The chemical problem at this site is to cover a surface where nonpolar side chains lie among charged groups and exposed backbone, so that burying the former does not leave the latter without partners. The target is a biotin/lipoyl-containing protein from Scopulibacillus, possibly one domain of it, and the binder is an antibody Fv. All structures here are predicted, and each verdict on binding is computed from the modelled interface rather than measured.

Target sequence: MHIREIITKRWGEIEILTSPIFGTIEEVIVKGNSVKEFDPLFIIRNEQGALEKITAGLNGIIELLNVKKGDKVVPGTVLAHFKNVYFGK

Starting Fv: VH: EVQLVESGGGLVQPGGSLRLSCAASGFTFSNYLMTWVRQAPGKGLEWVSVIFLGGKTAYADSVKGRFTISRHNSKNTLFLQMNSLRAEDTAVYYCARGPFGPNLDVWGQGTTVTVSS VL: DIQMTQSPSSLSASVGDRVTITCRASQSVGMALNWYQQKPGKAPKLLIFAASRLQTGAPSRFSGSGSGTDFTLTISSLQPEDFATYYCQQFDGEPIITFGQGTKLEIK

The two are predicted to dock like this:
């Protein structure tokens, strides 16, 4: 299964997680709201029918999930509202 | 049919206030990102504000602190409260929806705001 | 802030011509680029989303290409109804939404 990092967009106080690819949501893996870098978040079936695992690029909190299994997505589709939380040091 | 209809434009003095409304019909309003975009006479398109499904908002620097976007999902209505209006706010104001993000697939007809002494 | 620069600012072309309009982002926006058509006195209409995807109902003579910083809108055979102003729009950077300054297409 191909692994691909989710795209995090930040505009002032707004942070959102967006799809890097075209496809259909096969699974929402996210459990609870706390997310660490490299955590699997979604499985997307791409336009060729292959499954891609979409992983977190940052530590943080999922504030709202915007998609469910079966939803069609394009690059830039909002998958979740996110708040970056620095857990280091 | 999917429709967006803006209202509330008019003539206002500098420093004044107006509230724009955008009535939505023909789709599940709460599932869409909503946006205001303006166009000054003879000029290009300028993004004003966005409100996401979860209620988070963003503003262009030129309107930040003066304009407030809001939505009332049960009434299928988007609002723009405009305070401390300036001459440079004179424009046609469009509301637009985004099905997956800011790819604005349906626009209203626009409402005209004129800020003049 | 991301700046979107369209070229040319205006052009004249004949019916049947192949027309290209370019859009350059000051930093990469990936494929987060849309194209809109606006006729005088009307609201803009989405033509192309995600750099290259044709919006439902848009004529197939329109196509988009590019990624990163350089994007092109192509009209394969210009029709009289294509007389309009065209805008590119990014949604990847800061500010969240930026439009290009527009390209006015006039029919000779």
């Amino acid at each position: 299964m191909h692994i691909r990092e989710i795209i995090t967009k930040r505009w002032g106080e707004i942070e959102i997680l967006t799809s890097p690819i075209f496809g259909t949501i096969e699974e929402v893996i996210v459990k609870g709201n706390s997310v660490k870098e490299f955590d699997p978040l979604f499985i997307i079936r791409n336009e060729q029918g292959a499954l891609e695992k979409i992983t977190a690029g940052l530590n943080g909190i999922i504030e709202l999930l915007n998609v469910k299994k079966g939803d069609k997505v394009v690059p830039g589709t909002v998958l979740a509202h996110f708040k970056n939380v620095y857990f280091g040091k | 049919e999917v429709q967006l209809v803006e209202s509330g434009g008019g003539l206002v003095q500098p420093g004044g206030s107006l509230r724009l409304s955008c009535a939505a019909s023909g789709f599940t309003f709460s599932n869409y990102l909503m946006t205001w975009v303006r166009q000054a006479p003879g000029k290009g398109l300028e993004w004003v504000s966005v409100i996401f499904l979860g209620g988070k908002t963003a503003y262009a620097d030129s309107v930040k602190g003066r304009f407030t976007i809001s939505r009332h999902n049960s009434k299928n209505t988007l609002f723009l409260q405009m305070n401390s209006l300036r001459a440079e706010d004179t424009a046609v104001y469009y509301c637009a929806r985004g099905p997956f993000g800011p790819n604005l697939d349906v626009w209203g007809q626009g409402t005209t705001v004129t800020v003049s002494s | 802030d991301i700046q979107m620069t369209q070229s040319p600012s205006s052009l004249s072309a004949s019916v049947g011509d192949r027309v290209t309009i370019t859009c350059r982002a000051s930093q990469s926006v990936g494929m987060a680029l849309n194209w809109y058509q606006q006729k005088p006195g009307k609201a803009p209409k989405l033509l192309i989303f995600a750099a290259s995807r044709l919006q439902t109902g848009a004529p197939s003579r329109f196509s988009g290409s590019g990624s990163g910083t350089d994007f092109t809108l192509t009209i394969s055979s210009l029709q009289p109804e294509d007389f309009a102003t065209y805008y590119c729009q990014q949604f990847d950077g800061e500010p969240i939404i930026t439009f290009g300054q527009g390209t006015k297409l006039e029919i000779k």

Numbering is sequential along each chain rather than by an antibody scheme. Binder residues are marked VH or VL, and unmarked residues belong to the target.

Initially, VH Phe52 rests on the strand residues Ile14, Ile16 and His81, while VH Phe100 lies against Thr77 and shares a backbone hydrogen bond with Val78. VL covers Phe22, Val74, Pro75 and Gly76, and its CDR-L3 meets Trp11. Salt bridges join VH Lys56 to Glu63, VL Arg53 to Glu47 and VL Asp92 to Lys9.

The first mutant combines VH Asn103Tyr with VL Ala32Trp, Phe91Tyr and Asp92Tyr, and is expected to help. In CDR-L1, VL Ala32 only grazes Lys9, whereas tryptophan spreads over Ile7, Lys9, Thr18, Pro75 and Gly76. VH Tyr103 brings an idle CDR-H3 position onto Val74, and VL Tyr91 hydrogen-bonds to the Pro75 backbone. VL Tyr92 gives up the salt bridge but stays against Lys9 and bonds to it through its backbone. Broader aromatic packing plausibly contributes, though no mutation can be credited alone. This mutant becomes the parent sequence.

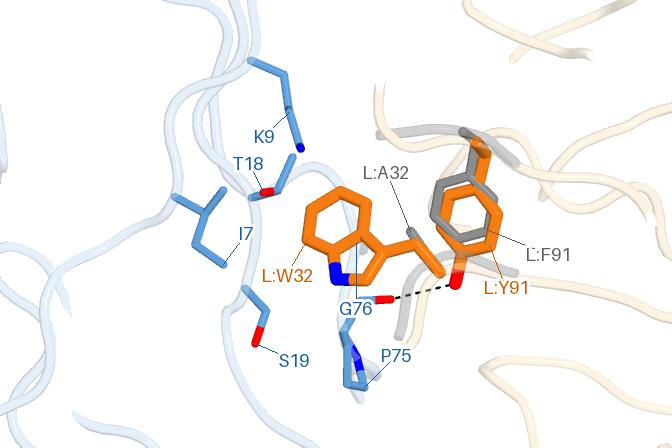
VL Ala32Trp and Phe91Tyr near Ile7, Lys9, Pro75 and Gly76, with old side chains gray, new ones orange and target residues blue. Only one of the repeated predictions is pictured each time, with dashes for its possible hydrogen bonds; only those that persist from model to model count as bonds in the text.

VH Gly54Arg with VL Ala50Leu, Tyr92Arg and Glu94Asp is computed to be strongly unfavorable. No reliable pose emerges, so only the parent's contacts offer clues. Arginine at VL 92 would put positive charge beside Lys9, and the shorter VL Asp94 might not reach Trp11 or the Gly12 backbone as glutamate does. The parent sequence is kept.

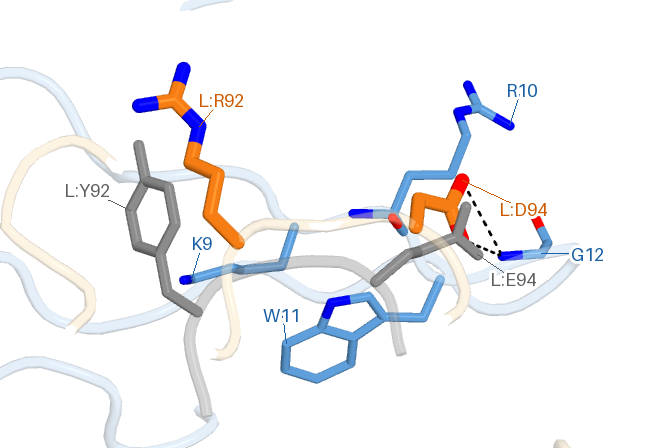
VL Tyr92Arg and Glu94Asp with Lys9, Arg10, Trp11 and Gly12.

Pairing VH Phe52Ser with VL Tyr92Pro is expected to hurt greatly, and the complex cannot be modelled with confidence. Serine removes the CDR-H2 ring that touches Trp11, Ile14, Ile16, Val78 and His81 in the parent. Proline constrains a backbone that bonds to Lys9. Either change could be responsible, and neither is retained.

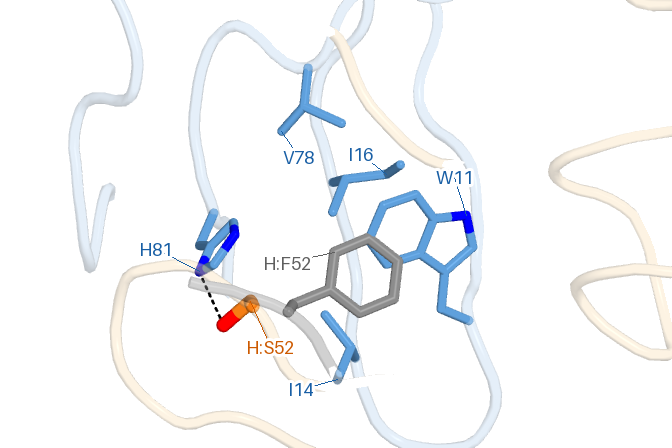
VH Phe52Ser with Trp11, Ile14, Ile16, Val78 and His81.

A mutant carrying VH Leu53Pro and Phe100Tyr with VL Arg53Tyr and Tyr91Ser is computed to be highly unfavorable and is dropped. Its placement is uncertain. Tyrosine at VL 53 cannot reproduce the salt bridge to Glu47, and serine at VL 91 is probably too short to reach the Pro75 backbone, but the VH changes may also contribute.

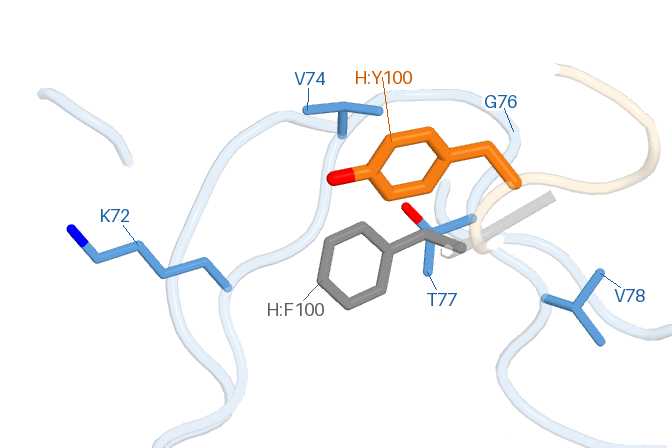
VH Phe100Tyr with Lys72, Val74, Thr77 and Val78.

VL Trp32Met with Tyr91Met is computed to be about neutral. VL Met32 keeps Lys9, Pro75 and Gly76 covered but loses Ile7 and Thr18. VL Met91 forfeits the hydrogen bond to Pro75, while VL Ala50 gains contact with Val74. A flexible nonpolar chain thus seems able to do much of the indole's work, and the tyrosine's hydrogen bond appears dispensable in this combination. With no gain, the parent sequence stands.

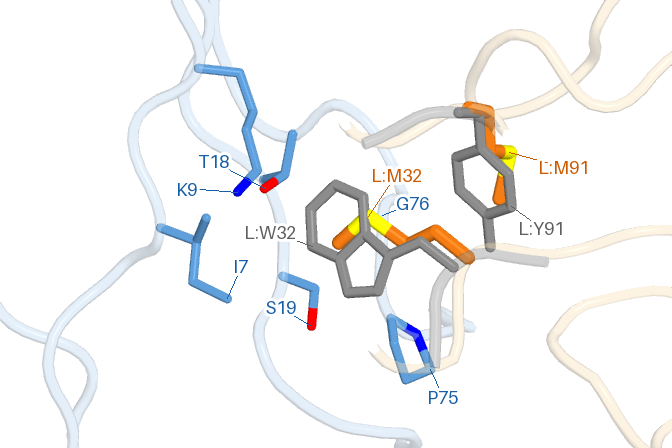
VL Trp32Met and Tyr91Met with Ile7, Lys9, Thr18, Pro75 and Gly76.

Together, VL Tyr91Ser and Tyr92Trp are expected to hurt and are not adopted. In the parent, these adjacent CDR-L3 tyrosines meet Pro75, Gly76 and Lys9. Shrinking one while enlarging the other may spoil the loop's fit, although there is no dependable pose to confirm this.

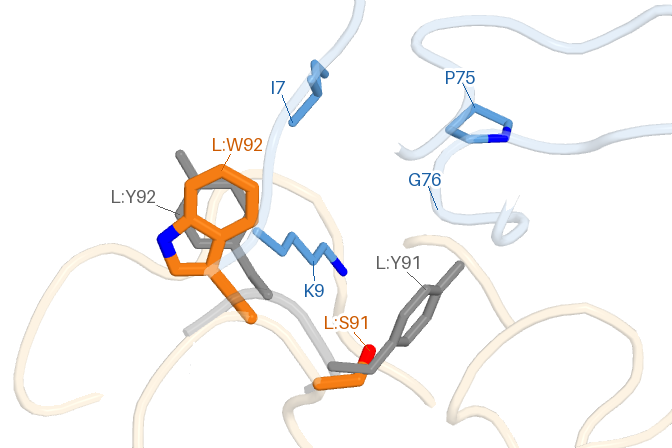
VL Tyr91Ser and Tyr92Trp with Ile7, Lys9, Pro75 and Gly76.

In CDR-H3, VH Phe100Val with Tyr103Asp is computed to be very unfavorable, leaving the parent sequence unchanged. The binding mode is unresolved. Aspartate would bring a charge to nonpolar Val74 in place of a ring, and the beta-branched valine might disturb the backbone pairing with Val78.

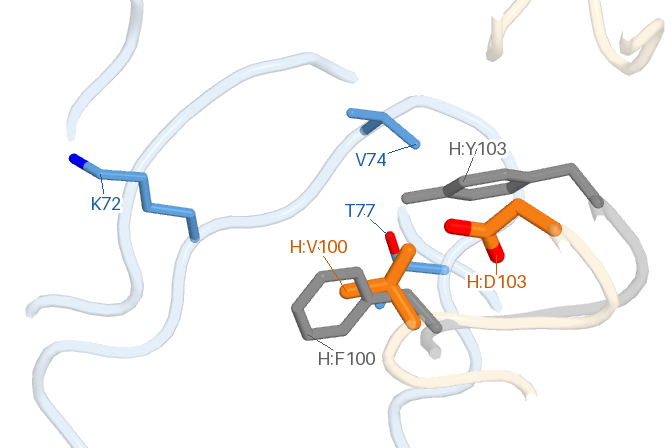
VH Phe100Val and Tyr103Asp with Lys72, Val74 and Thr77.

VH Phe52Tyr with VL Ile96Trp is expected to hurt and is set aside. Both larger residues keep their predecessors' partners, including Trp11. Elsewhere, VH Thr57 gains hydrogen bonds to Glu13 and VH Ala58 meets Trp11, while VL Tyr91 leaves Gly76 and VL Glu94 loses its bond to Gly12. This mixed exchange does not clearly explain the result.

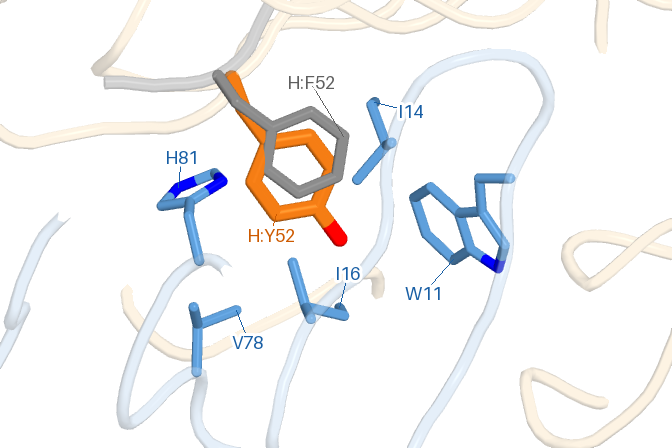
VH Phe52Tyr with Trp11, Ile14, Ile16, Val78 and His81.

Combining VH Leu53Tyr and Gly54Asn with VL Tyr92Thr and Glu94Val is computed to be strongly unfavorable, and the parent is retained. No trustworthy complex is obtained. The two CDR-H2 positions originally just skim Leu64 and His81, so the cost may lie in CDR-L3, which loses the ring on Lys9 and the glutamate bonded to Gly12. Replacing glycine could also strain CDR-H2.

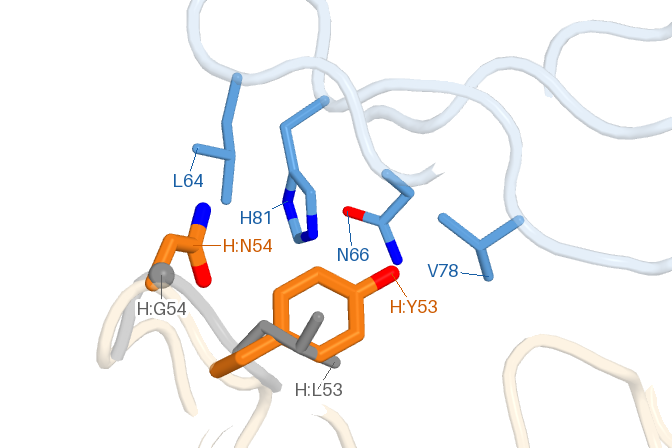
VH Leu53Tyr and Gly54Asn, laid onto the parent's pose, with Leu64, Asn66, Val78 and His81.

VH Phe100Gly with VL Gly30Asp is expected to help greatly. Glycine gives up the packing on Thr77 yet preserves the backbone hydrogen bond with Val78. VL Asp30 only brushes Ile7, and its neighbor VL Met31 gains contact with Pro75. Removing the ring may let CDR-H3 settle more comfortably against the target, though an adjustment of CDR-L1 could matter too. Both mutations enter the parent sequence.

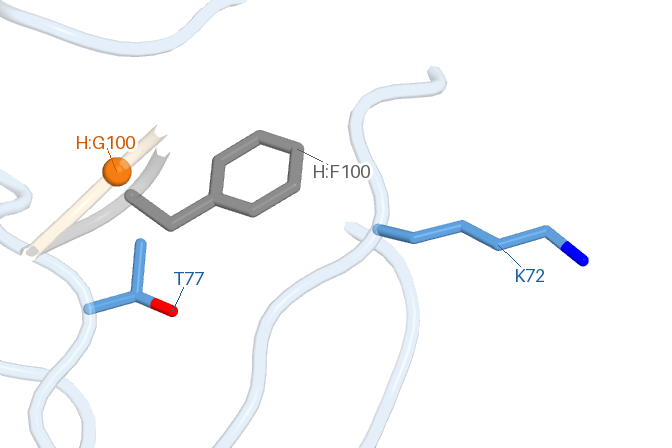
VH Phe100Gly with Lys72 and Thr77.

The reversions VH Gly100Phe, VL Tyr91Phe and VL Tyr92Asp, joined by VL Glu94Asp, are computed to be highly unfavorable and are discarded. The restored VH ring lies on Thr77 again, and the backbone hydrogen bond shifts from Val78 to Thr77. VL Phe91 lacks the hydroxyl that bonds to Pro75, and VL Asp94 no longer contacts Trp11. VL Asp92 recovers the salt bridge with Lys9, which apparently cannot offset the other changes.

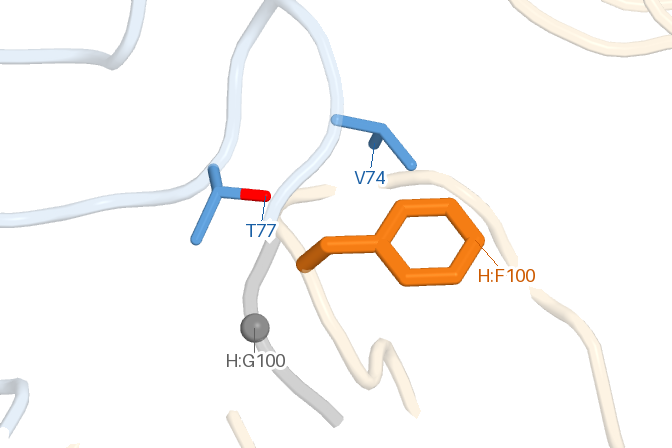
VH Gly100Phe with Val74 and Thr77.

VH Lys56Met with VL Ile96Val is expected to hurt, so the parent sequence stays. Methionine keeps Ile14 and adds His81 but cannot pair with Glu63, while the smaller valine still touches Trp11. The lost salt bridge is the most visible candidate, although thinner packing on Trp11 is not excluded.

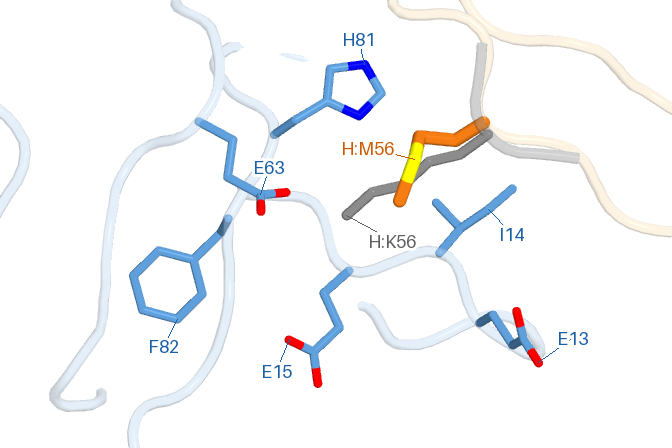
VH Lys56Met with Glu13, Ile14, Glu63 and His81.

The mutant with VH Tyr103Phe and VL Arg53Leu is computed to be unfavorable and is not carried forward. The new residues retain Val74 and Phe22, respectively, but the CDR-L2 salt bridge to Glu47 disappears. VL Met31 also leaves Phe22 and Pro75, and VL Ala50 leaves Phe22. The charge pair may therefore help to seat the neighboring nonpolar contacts.

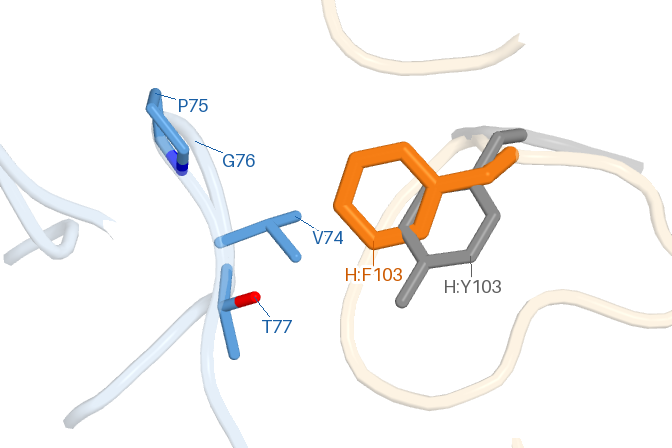
VH Tyr103Phe with Val74, Pro75, Gly76 and Thr77.

VH Leu53Ile and Tyr103Leu with VL Arg53Ser and Tyr92Asp are expected to hurt severely, and none is kept. The Fv finds no well-defined position on the target. Serine would probably give up both Phe22 and Glu47, and the simultaneous removal of rings near Val74 and Lys9 may compound the loss.

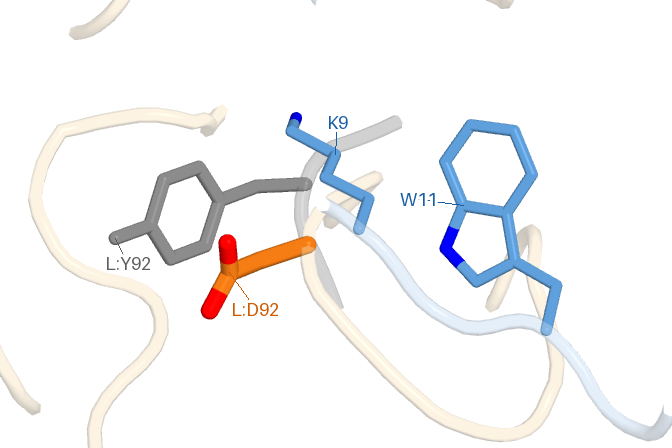
VL Tyr92Asp with Lys9 and Trp11.

VH Leu104Phe with VL Phe49Leu is computed to be strongly favorable. Neither residue at VH 104, in CDR-H3, makes lasting contact with the target, and framework position VL 49 touches Val74 before and after. What is new is a hydrogen bond from VH Tyr103 to Thr77. The effect may be indirect, with repacking around that tyrosine improving its orientation, but the direct contacts do not explain so large a gain. This mutant becomes the parent sequence.

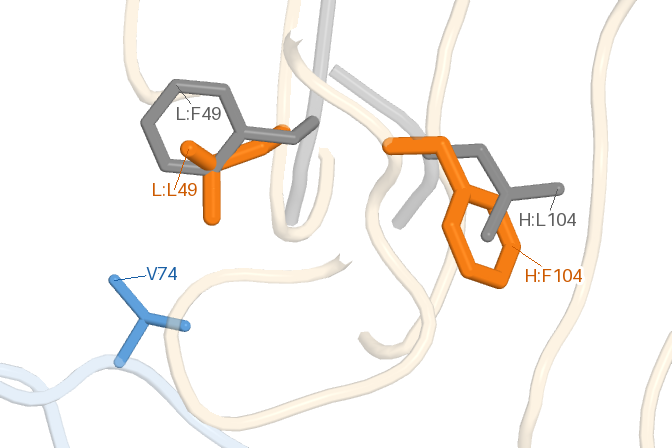
VL Phe49Leu and VH Leu104Phe with Val74.

Introducing VH Gly54Val and Thr57Phe with VL Met31Ile and Trp32Gly is expected to hurt greatly. Glycine at VL 32 abandons the whole patch of Ile7, Lys9, Thr18, Pro75 and Gly76. VL Ile31 keeps Pro75 but loses Phe22, and VL Ala50 leaves Val74. VH Val54 gains Leu64, whereas VH Phe57 hardly reaches Ile14. The uncovered patch is the likeliest cost, and added contacts with Ile16 and Trp11 elsewhere do not compensate. The parent is kept.

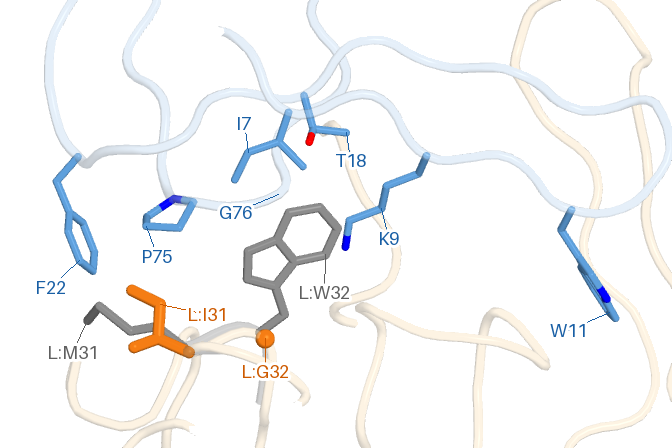
VL Trp32Gly and Met31Ile with Ile7, Lys9, Thr18, Phe22 and Pro75.

The best design overall carries VH Phe100Gly, Asn103Tyr and Leu104Phe with VL Gly30Asp, Ala32Trp, Phe49Leu, Phe91Tyr and Asp92Tyr. It is predicted to bind far better than the starting Fv, and its interface is modelled with confidence.

Final Fv: VH: EVQLVESGGGLVQPGGSLRLSCAASGFTFSNYLMTWVRQAPGKGLEWVSVIFLGGKTAYADSVKGRFTISRHNSKNTLFLQMNSLRAEDTAVYYCARGPGGPYFDVWGQGTTVTVSS VL: DIQMTQSPSSLSASVGDRVTITCRASQSVDMWLNWYQQKPGKAPKLLILAASRLQTGAPSRFSGSGSGTDFTLTISSLQPEDFATYYCQQYYGEPIITFGQGTKLEIK

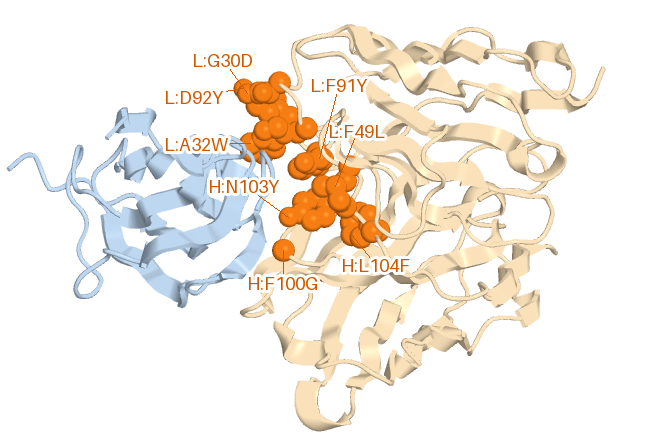
The final complex, with the target pale blue, the binder pale orange and side chains that differ from the start as orange spheres.

Because mutations always come in groups, preferences at single positions remain inferences. The predictions favor close coverage of the target loop from Val74 to Val78. This means a large nonpolar residue at VL 32, either tryptophan or methionine, and tyrosine at VH 103 to pack on Val74 and bond to Thr77. They favor glycine at VH 100, where the backbone supplies the bond to Val78, together with VL Asp30, and they favor the pairing of VL Leu49 with VH Phe104. Tyrosine suits VL 91, although methionine is tolerated alongside VL Met32.

Around this loop, the predictions favor phenylalanine at VH 52 against Ile14 and His81, methionine at VL 31 on Phe22 and Pro75, tyrosine at VL 92 beside Lys9, and isoleucine at VL 96 on Trp11. Positive side chains at VH 56 and VL 53 complement Glu63 and Glu47. The predictions disfavor combinations that remove those charges, strip VH 52 or VL 32 to a tiny residue, shorten VL 91 to serine, put aspartate against Val74, or introduce proline at VH 53 or VL 92.